# A nanobody against bacterial glyoxal reductase

The starting design is a nanobody that lays its CDR3 loop along a strand of bacterial glyoxal reductase, pairing backbone with backbone and setting nonpolar side chains against the surrounding strands and helices. CDR1, CDR2 and part of the framework meet the target's loops. Every structure and binding outcome here is a computed prediction, with no measurement behind it.

Target sequence: MDEKKRAEIKNALAKHVDKISKACENSLKRLGTDYLDLYLLHWRGRIPLEETIEGMEKLREEGKILRWGVSNFDTADMEELWNTSSGKNCMTNQVLYHLGSRGIDFVLLPWQREHNMPIMAYSPLAQGGSLRSQLLNDPAIDDIADKYNVQPLQIALAWTIRSNKVIAIPKAVQDEHVLANAEAATIEFTEEDLSRIDQVFPNPTRKMPLDII

Starting nanobody: EVQLVESGGGVVQPGGSLRLSCAASGFTISNAPTYWYRQAAGIERELIAAIYFTGRTYYVDSVKGRFTISRDNSENTMYLQMNSLRAEDTGLYYCARPESPFIVFGGPLEDSLSWGQGTLVTVSS

This is the structural model for those sequences.
């Protein structure tokens, strides 16, 4: 690698690290705090991952963030991240995951499970309401909800977090929704329950592109 | 410096079509995800469609099959083709993009977005 190429790489890295620091500083000001608990790279951009991770690690060393993670990374992205020098410090990958969008069951979720990295599932009760209509109208889901003395939407949330490797981020706007979310977390499905749910919301049979929002 | 300008809204009968445009300046539209949001009266803005820098798309179920998001990189413009319009599609339509590629966990995504001014779509007989 010649001297000109090295200088260009160093200059590009310095500019990117400055942008990461500025973005973090803006967030700290907006929230009125000196540090963030978890800072996420929202999407994979054009900058090589190593430069972004270096910027995140600098923020951690400076005490401006406690942990960092990524969002909307598919399996190939996660493999590339894991091969970087500090990629193993990635706490989580935040992705869309629920009964209506379970494509990650095929590769990404098993990969993250094997690497002890939890999934953070956003929109676990689905934006747009279509999943709600399906849940409310399905007799098998009704039977399972009756079995556990809960509502059909609580079955969807319980399914999403059925293993201890998925963290759901449901939106709660009323006290009864908060209590219903807590009740869903106590449900332990039998294999028969899961099989019946799979008949209504089928397992993926091939690698699907990541659903992104 | 970053600007998003929506256009193409109007009044249309049920079953009709409209094409919304979101002209971008101050950034290259293909370098970040861009979104269409809609806001009906008395309701919070809701995400309805997204296009990622790779060209991948997302749609909420209520519009899937009827709406198509696309972009023209040479014109730095994103589009939303809306077909088979229904009365419940009435609302103010916004395009949006993230202010930066980073988000704080637990914060609302919408607080991290740059927004256009909106374009009104009215579906009525």
């Amino acid at each position: 690698m010649d001297e000109k190429k090295r200088a260009e790489i160093k200059n590009a890295l310095a500019k990117h690290v400055d942008k990461i620091s500025k973005a973090c500083e803006n967030s700290l000001k907006r929230l009125g705090t000196d540090y963030l608990d978890l800072y996420l790279l929202h999407w994979r951009g054009r900058i090589p991952l190593e430069e972004t991770i270096e910027g995140m690690e600098k923020l951690r060393e400076e005490g401006k963030i406690l942990r960092w993670g990524v969002s909307n990374f598919d399996t190939a992205d996660m493999e590339e991240l894991w091969n970087t020098s500090s990629g193993k410090n990635c706490m989580t990958n935040q992705v869309l995951y629920h009964l209506g969008s379970r494509g990650i069951d095929f590769v990404l979720l098993p990969w993250q499970r094997e690497h002890n990295m939890p999934i953070m599932a956003y929109s676990p009760l689905a934006q747009g309401g279509s999943l709600r209509s399906q849940l409310l109208n399905d007799p098998a889901i009704d039977d399972i909800a009756d079995k556990y003395n809960v509502q059909p939407l609580q079955i969807a949330l319980a399914w999403t977090i059925r293993s201890n490797k998925v963290i759901a981020i449901p939106k709660a706007v009323q006290d009864e929704h908060v209590l219903a979310n807590a009740e869903a977390a106590t449900i332990e499905f039998t294999e028969e329950d899961l099989s019946r749910i799979d008949q209504v919301f089928p397992n993926p049979t091939r690698k699907m592109p990541l659903d992104i929002i | 410096e970053v600007q998003l300008v929506e256009s193409g809204g109007g009044v249309v009968q049920p079953g009709g079509s409209l094409r919304l445009s979101c002209a971008a300046s101050g950034f290259t539209i293909s370098n970040a995800p861009t979104y269409w949001y809609r806001q009906a009266a008395g309701i919070e803005r809701e995400l309805i469609a997204a296009i990622y820098f790779t060209g991948r798309t997302y749609y909420v179920d209520s519009v899937k099959g009827r709406f198509t998001i696309s972009r023209d990189n040479s014109e730095n413009t994103m589009y939303l083709q809306m077909n088979s319009l229904r009365a419940e599609d009435t609302g103010l339509y916004y395009c949006a993009r993230p202010e930066s590629p980073f988000i704080v966990f637990g914060g609302p995504l919408e607080d991290s977005l740059s927004w256009g001014q909106g374009t009104l779509v009215t579906v009525s007989s």

Numbering is sequential along each chain and follows no antibody scheme. Each design makes one substitution in the incumbent, the best nanobody so far, and is compared with it.

## 1. Tyrosine 52 to leucine

Tyr52, in CDR2, rests against target Ile212. With leucine in its place, computed binding is about the same, and the incumbent stays. Leucine also reaches Ile212, so this contact appears not to require a ring.

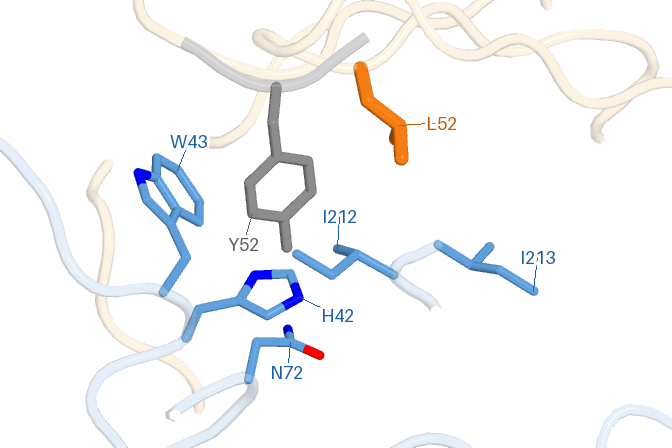
Tyrosine 52 (gray) to leucine (orange), with target residues including Trp43 and Ile212 in blue. Here and below, any dashes link polar atoms that lie close in one sampled model; some don't hold up in repeat predictions, and the text doesn't count them.

## 2. Phenylalanine 102 to histidine

In CDR3, Phe102 sits among target Ile20, Tyr39, Leu41, Thr52 and Met56. The histidine design is predicted to bind far worse and is dropped. It cannot be placed reliably on the target, but a smaller, polar ring plausibly suits this largely hydrophobic pocket poorly.

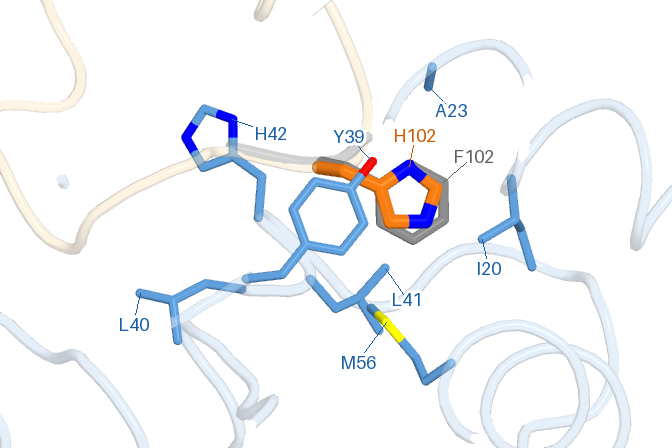
Phenylalanine 102 to histidine, with target Ile20, Tyr39, Leu41 and Met56.

## 3. Tyrosine 35 to phenylalanine

Tyr35 of CDR1 only grazes target His42 and Ile213, and phenylalanine removes just its hydroxyl. The substitution is computed to be unfavorable, so tyrosine stays. The resulting pose is uncertain, and the original light contacts do not explain the loss.

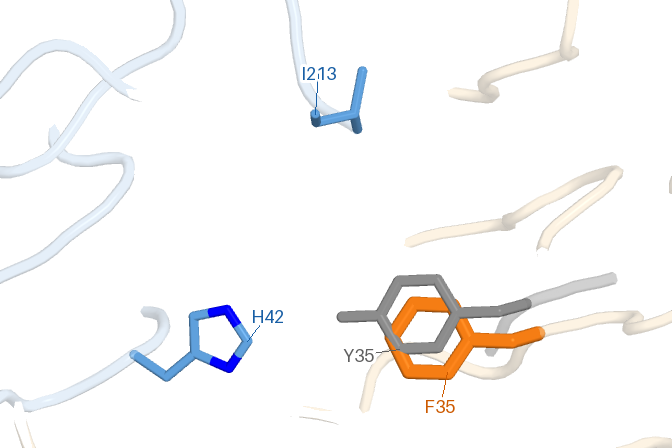
Tyrosine 35 to phenylalanine, with target His42 and Ile213.

## 4. Isoleucine 103 to valine

Ile103 in CDR3 makes a backbone hydrogen bond with target Leu40 and lies against both Leu40 and His42. Shortening it to valine leaves predicted binding level and the incumbent in place. The same contacts persist, suggesting that the extra carbon adds little.

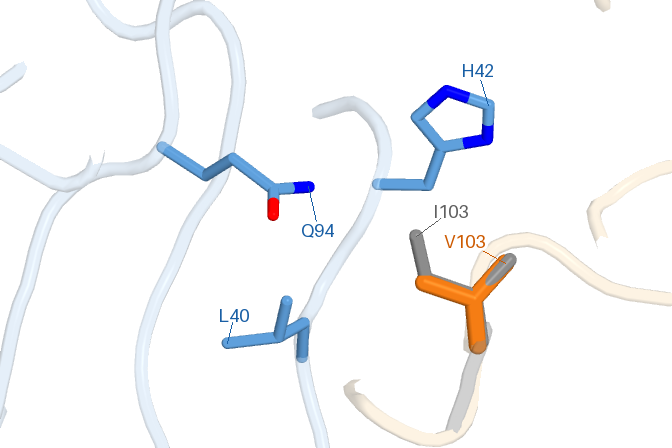
Isoleucine 103 to valine, with target Leu40, His42 and Gln94.

## 5. Phenylalanine 105 to isoleucine

Further along CDR3, Phe105 pairs its backbone with target Leu38 and touches Leu38, Met120 and Ile169. Computed binding goes down with isoleucine, which is not kept. No dependable pose emerges, though a side chain that branches beside the backbone may fit awkwardly here.

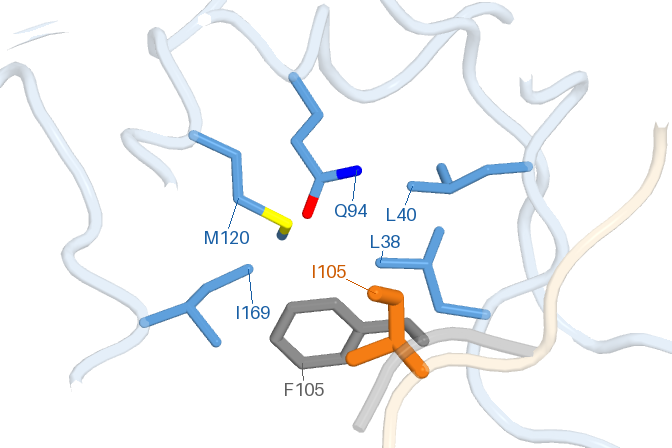
Phenylalanine 105 to isoleucine, with target Leu38, Met120 and Ile169.

## 6. Phenylalanine 105 to alanine

Alanine leaves only a methyl group where Phe105 meets target Leu38, Met120 and Ile169. The modelled interface improves, and this design becomes the incumbent.

Ala105 keeps the backbone bond and touches target Leu38, Leu40 and Met120. Elsewhere, binder Tyr35, Pro98 and Leu109 gain contacts with target Ile213, His42 and Tyr122, respectively. Removing bulk may let the nanobody settle more closely.

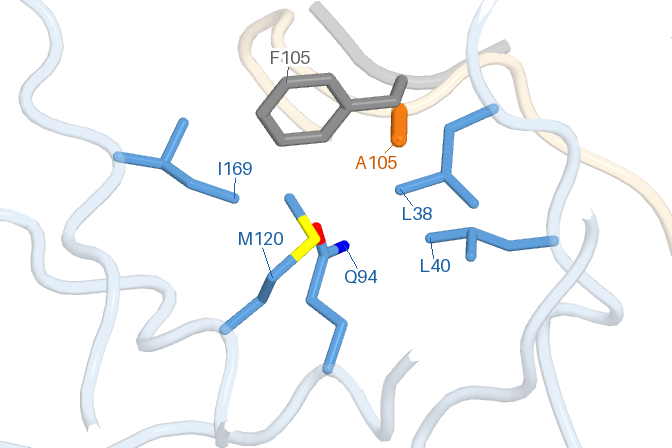
Phenylalanine 105 to alanine, with target Leu38, Leu40 and Met120.

## 7. Tyrosine 52 to arginine

Binder Tyr52 now touches target Trp43 as well as Ile212. Arginine is computed to be roughly neutral and is not adopted. It retains only Ile212, and the recent contacts of binder Pro98 and Leu109 disappear. A new hydrogen bond from binder Asp61 to the backbone of target Ser130 may offset these losses.

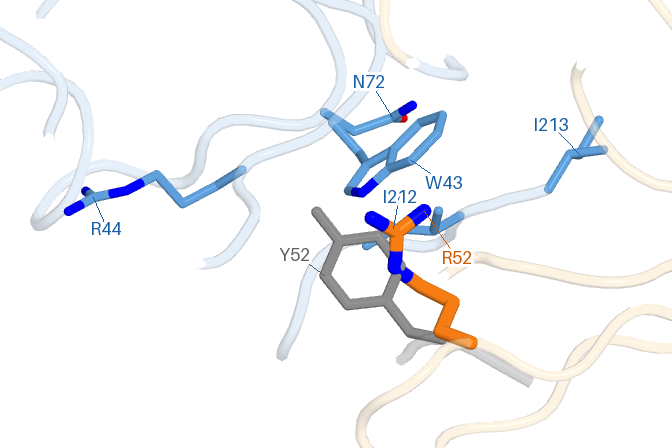
Tyrosine 52 to arginine, with target Trp43, Arg44 and Ile212.

## 8. Leucine 109 to methionine

Leu109 of CDR3 leans on target Tyr122. With the more flexible methionine, computed binding hardly moves, and leucine stays. Met109 meets target His42 instead, apparently trading one contact for another of similar worth.

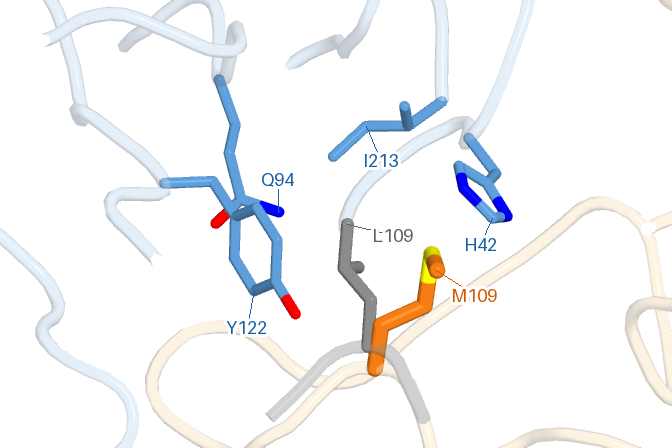
Leucine 109 to methionine, with target His42 and Tyr122.

## 9. Phenylalanine 102 to isoleucine

The incumbent's Phe102 contacts target Ile20, Tyr39, Leu41 and Met56. Isoleucine is predicted to destabilize the complex severely and is rejected.

Yet it touches all of these plus Leu40, while binder Ser30 and Phe53 gain contacts with target Arg46. The contacts alone therefore do not explain the result. A broad, flat ring probably fills the pocket better than a branched chain.

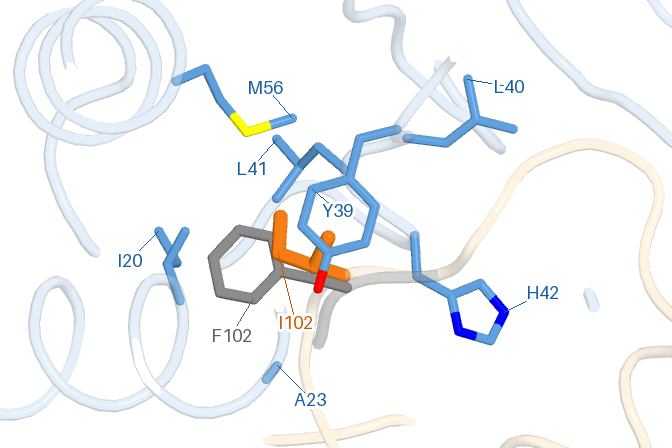
Phenylalanine 102 to isoleucine, with target Ile20, Tyr39, Leu41 and Met56.

## 10. Phenylalanine 53 to aspartate

Phe53 in CDR2 covers the target loop at Trp43, Arg44 and Gly45. With aspartate, computed binding goes up, and the substitution is carried forward alongside Ala105.

Asp53 only brushes Trp43 and Gly45. Binder Tyr52 leaves Trp43 and gains packing and a hydrogen bond with target Ile213, while binder Tyr35 loses Ile213 and Pro98 loses target His42. A negative charge may suit a loop bearing Arg44 and Arg46, although no salt bridge is seen.

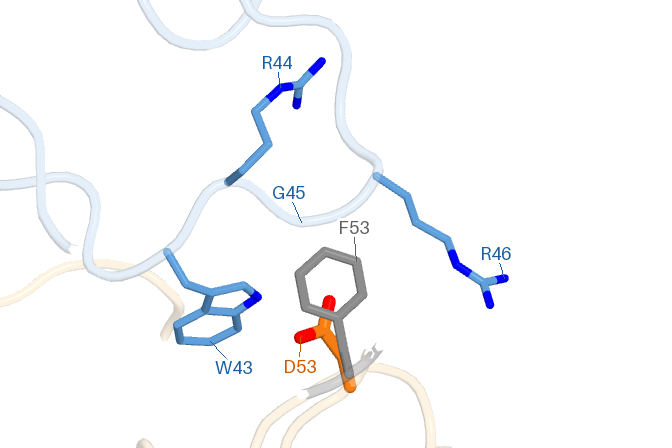
Phenylalanine 53 to aspartate, with target Trp43, Arg44, Gly45 and Arg46.

## 11. Aspartate 53 to serine

Serine removes the charge from binder Asp53, at the fringe of target Trp43 and Gly45. The modelled interface deteriorates, so aspartate remains. Ser53 finds no lasting partner, though binder Asp61 gains packing against target Ser130. Being small and polar seems insufficient, which supports a role for the charge.

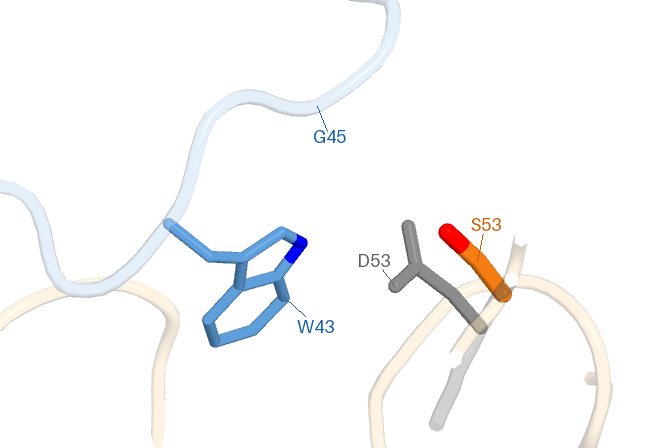
Aspartate 53 to serine, with target Trp43 and Gly45.

## 12. Aspartate 53 to isoleucine

Isoleucine puts a branched hydrocarbon where Asp53 skims target Trp43 and Gly45. Computed binding goes down sharply, and the incumbent holds. Ile53 does pack against Trp43, but that presumably cannot repay the lost charge and the awkward shape.

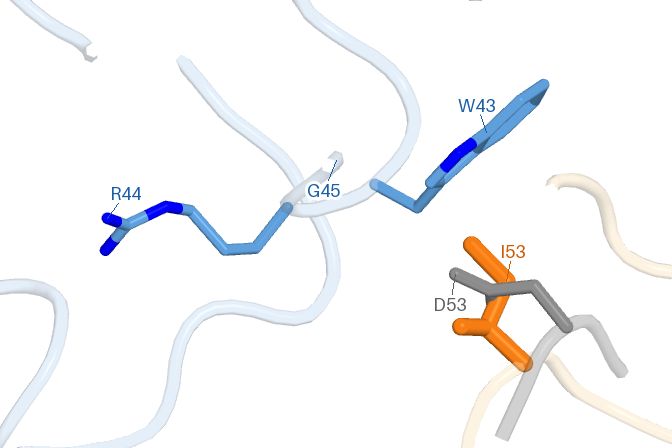
Aspartate 53 to isoleucine, with target Trp43, Arg44 and Gly45.

## 13. Proline 33 to tyrosine

Pro33 of CDR1 lies against target Trp43. The tyrosine design is predicted to bind about equally well, and proline is retained.

Tyr33 reaches target His42, Trp43 and Ile212 and hydrogen-bonds to Asn72, while binder Tyr52 gains a bond to the Ile212 backbone. Losing proline's rigidity, or stripping water from polar groups, may cancel these gains.

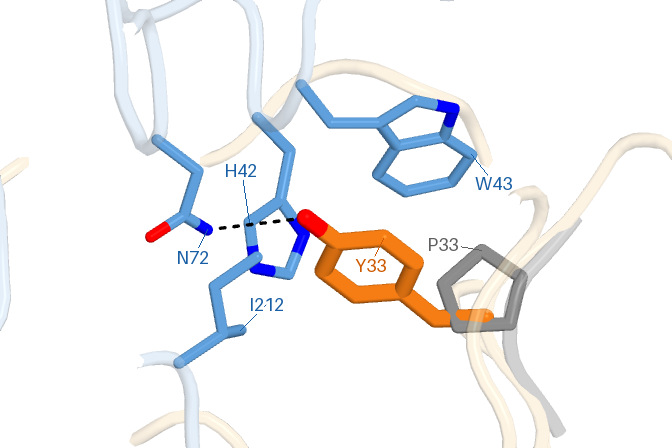
Proline 33 to tyrosine, with target His42, Trp43, Asn72 and Ile212.

## 14. Tyrosine 52 to phenylalanine

The incumbent's Tyr52 touches target Ile212 and Ile213 and hydrogen-bonds to the latter's backbone. Removing its hydroxyl is predicted to stabilize the complex, and Phe52 joins Asp53 and Ala105 in the new incumbent.

The bond is gone, but the ring now spans Trp43 and both isoleucines of the target. Binder Tyr35 and Leu47 gain contact with Ile213, and binder Tyr58 with target Leu96. Without a hydroxyl to accommodate, the ring may seat more snugly.

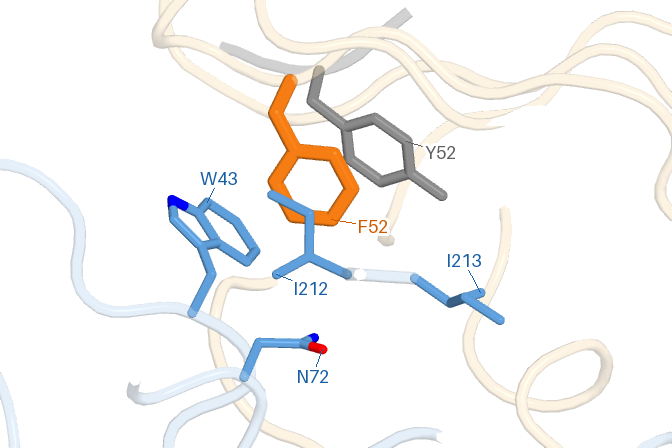
Tyrosine 52 to phenylalanine, with target Trp43, Ile212 and Ile213.

## 15. Proline 101 to valine

Pro101 in CDR3 makes a backbone hydrogen bond with target His42 and rests on Trp43. Valine is computed to be unfavorable and is set aside. It preserves both interactions and adds target Leu41, so the cost may lie in loop conformation, which proline's ring restrains.

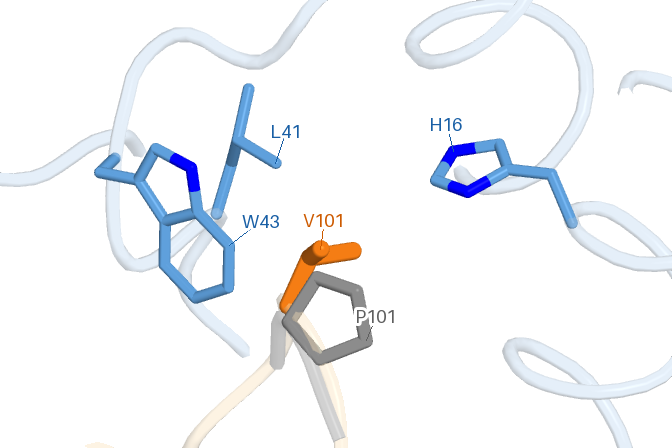
Proline 101 to valine, with target His16, Leu41 and Trp43.

## 16. Phenylalanine 102 to isoleucine, with Phe52 and Asp53

In this background, binder Phe102 contacts target Ile20, Tyr39, Leu41, Thr52 and Met56. The isoleucine design is predicted to bind worse, and phenylalanine stays.

Ile102 loses Leu41 and Thr52, and binder Val104 parts from target Leu31 and Leu36. Binder Tyr35 and Pro98 gain contacts with target His42, apparently too little to compensate. The ring may help seat the neighboring stretch of CDR3.

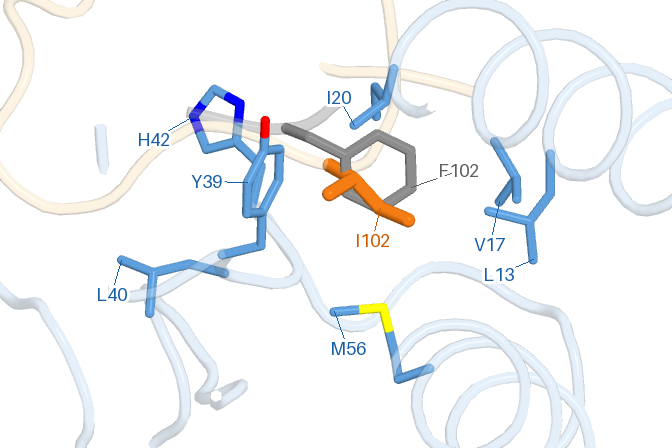
Phenylalanine 102 to isoleucine, with target Val17, Ile20, Tyr39 and Met56.

## 17. Asparagine 31 to arginine

Asn31 of CDR1 hydrogen-bonds to target Arg46. Arginine leaves computed binding essentially unchanged and is not carried forward. The bond gives way to a close approach of like charges, perhaps tolerated because both side chains are flexible and water can screen them.

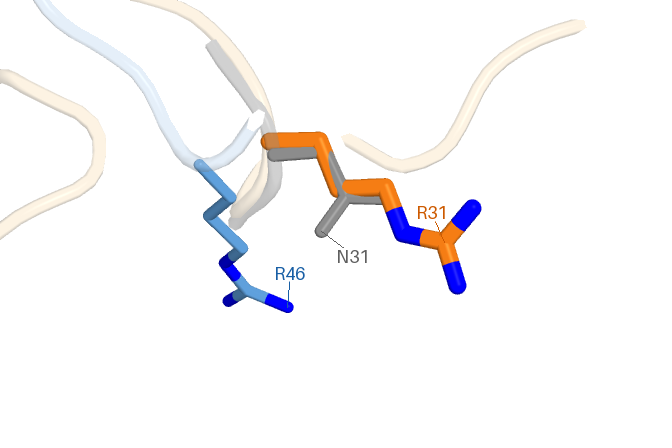
Asparagine 31 to arginine, with target Arg46.

## 18. Phenylalanine 52 to arginine

Binder Phe52 bridges target Trp43, Ile212 and Ile213. With arginine the modelled interface deteriorates, and the incumbent stands. Arg52 touches Ile212 and hydrogen-bonds to the Ile213 backbone, which seems a poor exchange for broader nonpolar packing. This agrees with design 7, where arginine only matches tyrosine.

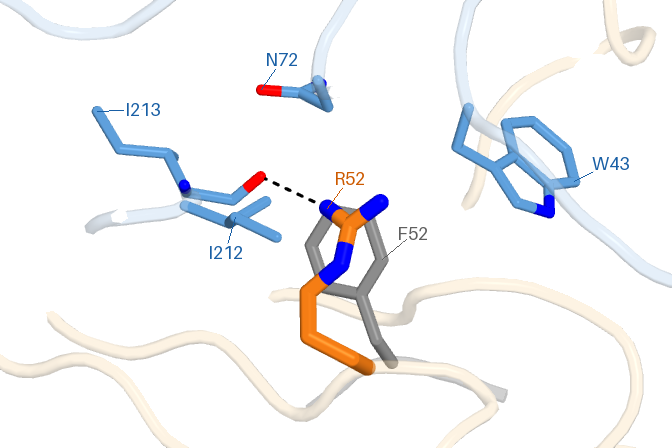
Phenylalanine 52 to arginine, with target Trp43, Ile212 and Ile213.

## What the target asks of a binder

Design 14 is the best overall and is predicted to bind far better than the start. It combines tyrosine 52 to phenylalanine, phenylalanine 53 to aspartate and phenylalanine 105 to alanine.

Final nanobody: EVQLVESGGGVVQPGGSLRLSCAASGFTISNAPTYWYRQAAGIERELIAAIFDTGRTYYVDSVKGRFTISRDNSENTMYLQMNSLRAEDTGLYYCARPESPFIVAGGPLEDSLSWGQGTLVTVSS

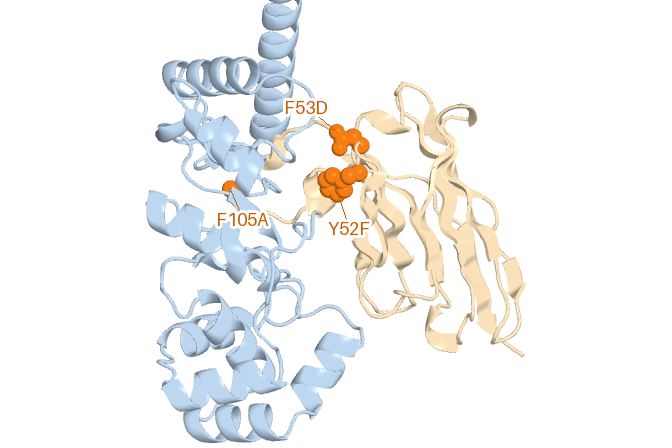
The final complex, with the target pale blue, the binder pale orange and the side chains that differ from the start as orange spheres.

The predictions favor a CDR3 whose backbone at positions 101, 103 and 105 pairs with target His42, Leu40 and Leu38. Along it they prefer rigid proline at 101, a nonpolar aromatic ring at 102 and small alanine at 105, with either isoleucine or valine at 103. Binder Val104 adds hydrophobic packing and Glu110 forms a salt bridge with target Lys171, though neither is tested by substitution.

In CDR2, they favor phenylalanine at 52, joining target Trp43 to Ile212 and Ile213, and aspartate at 53 beside the target's basic loop. Tyrosine is preferred to phenylalanine at binder position 35, while 31, 33 and 109 each tolerate the one alternative tried.

The largest predicted penalties come from replacing Phe102 or putting isoleucine at 53. Serine at 53, valine at 101, isoleucine at 105 and arginine in place of Phe52 are also best avoided. Throughout, the predictions appear to favor a suitable shape and charge over simply adding contacts.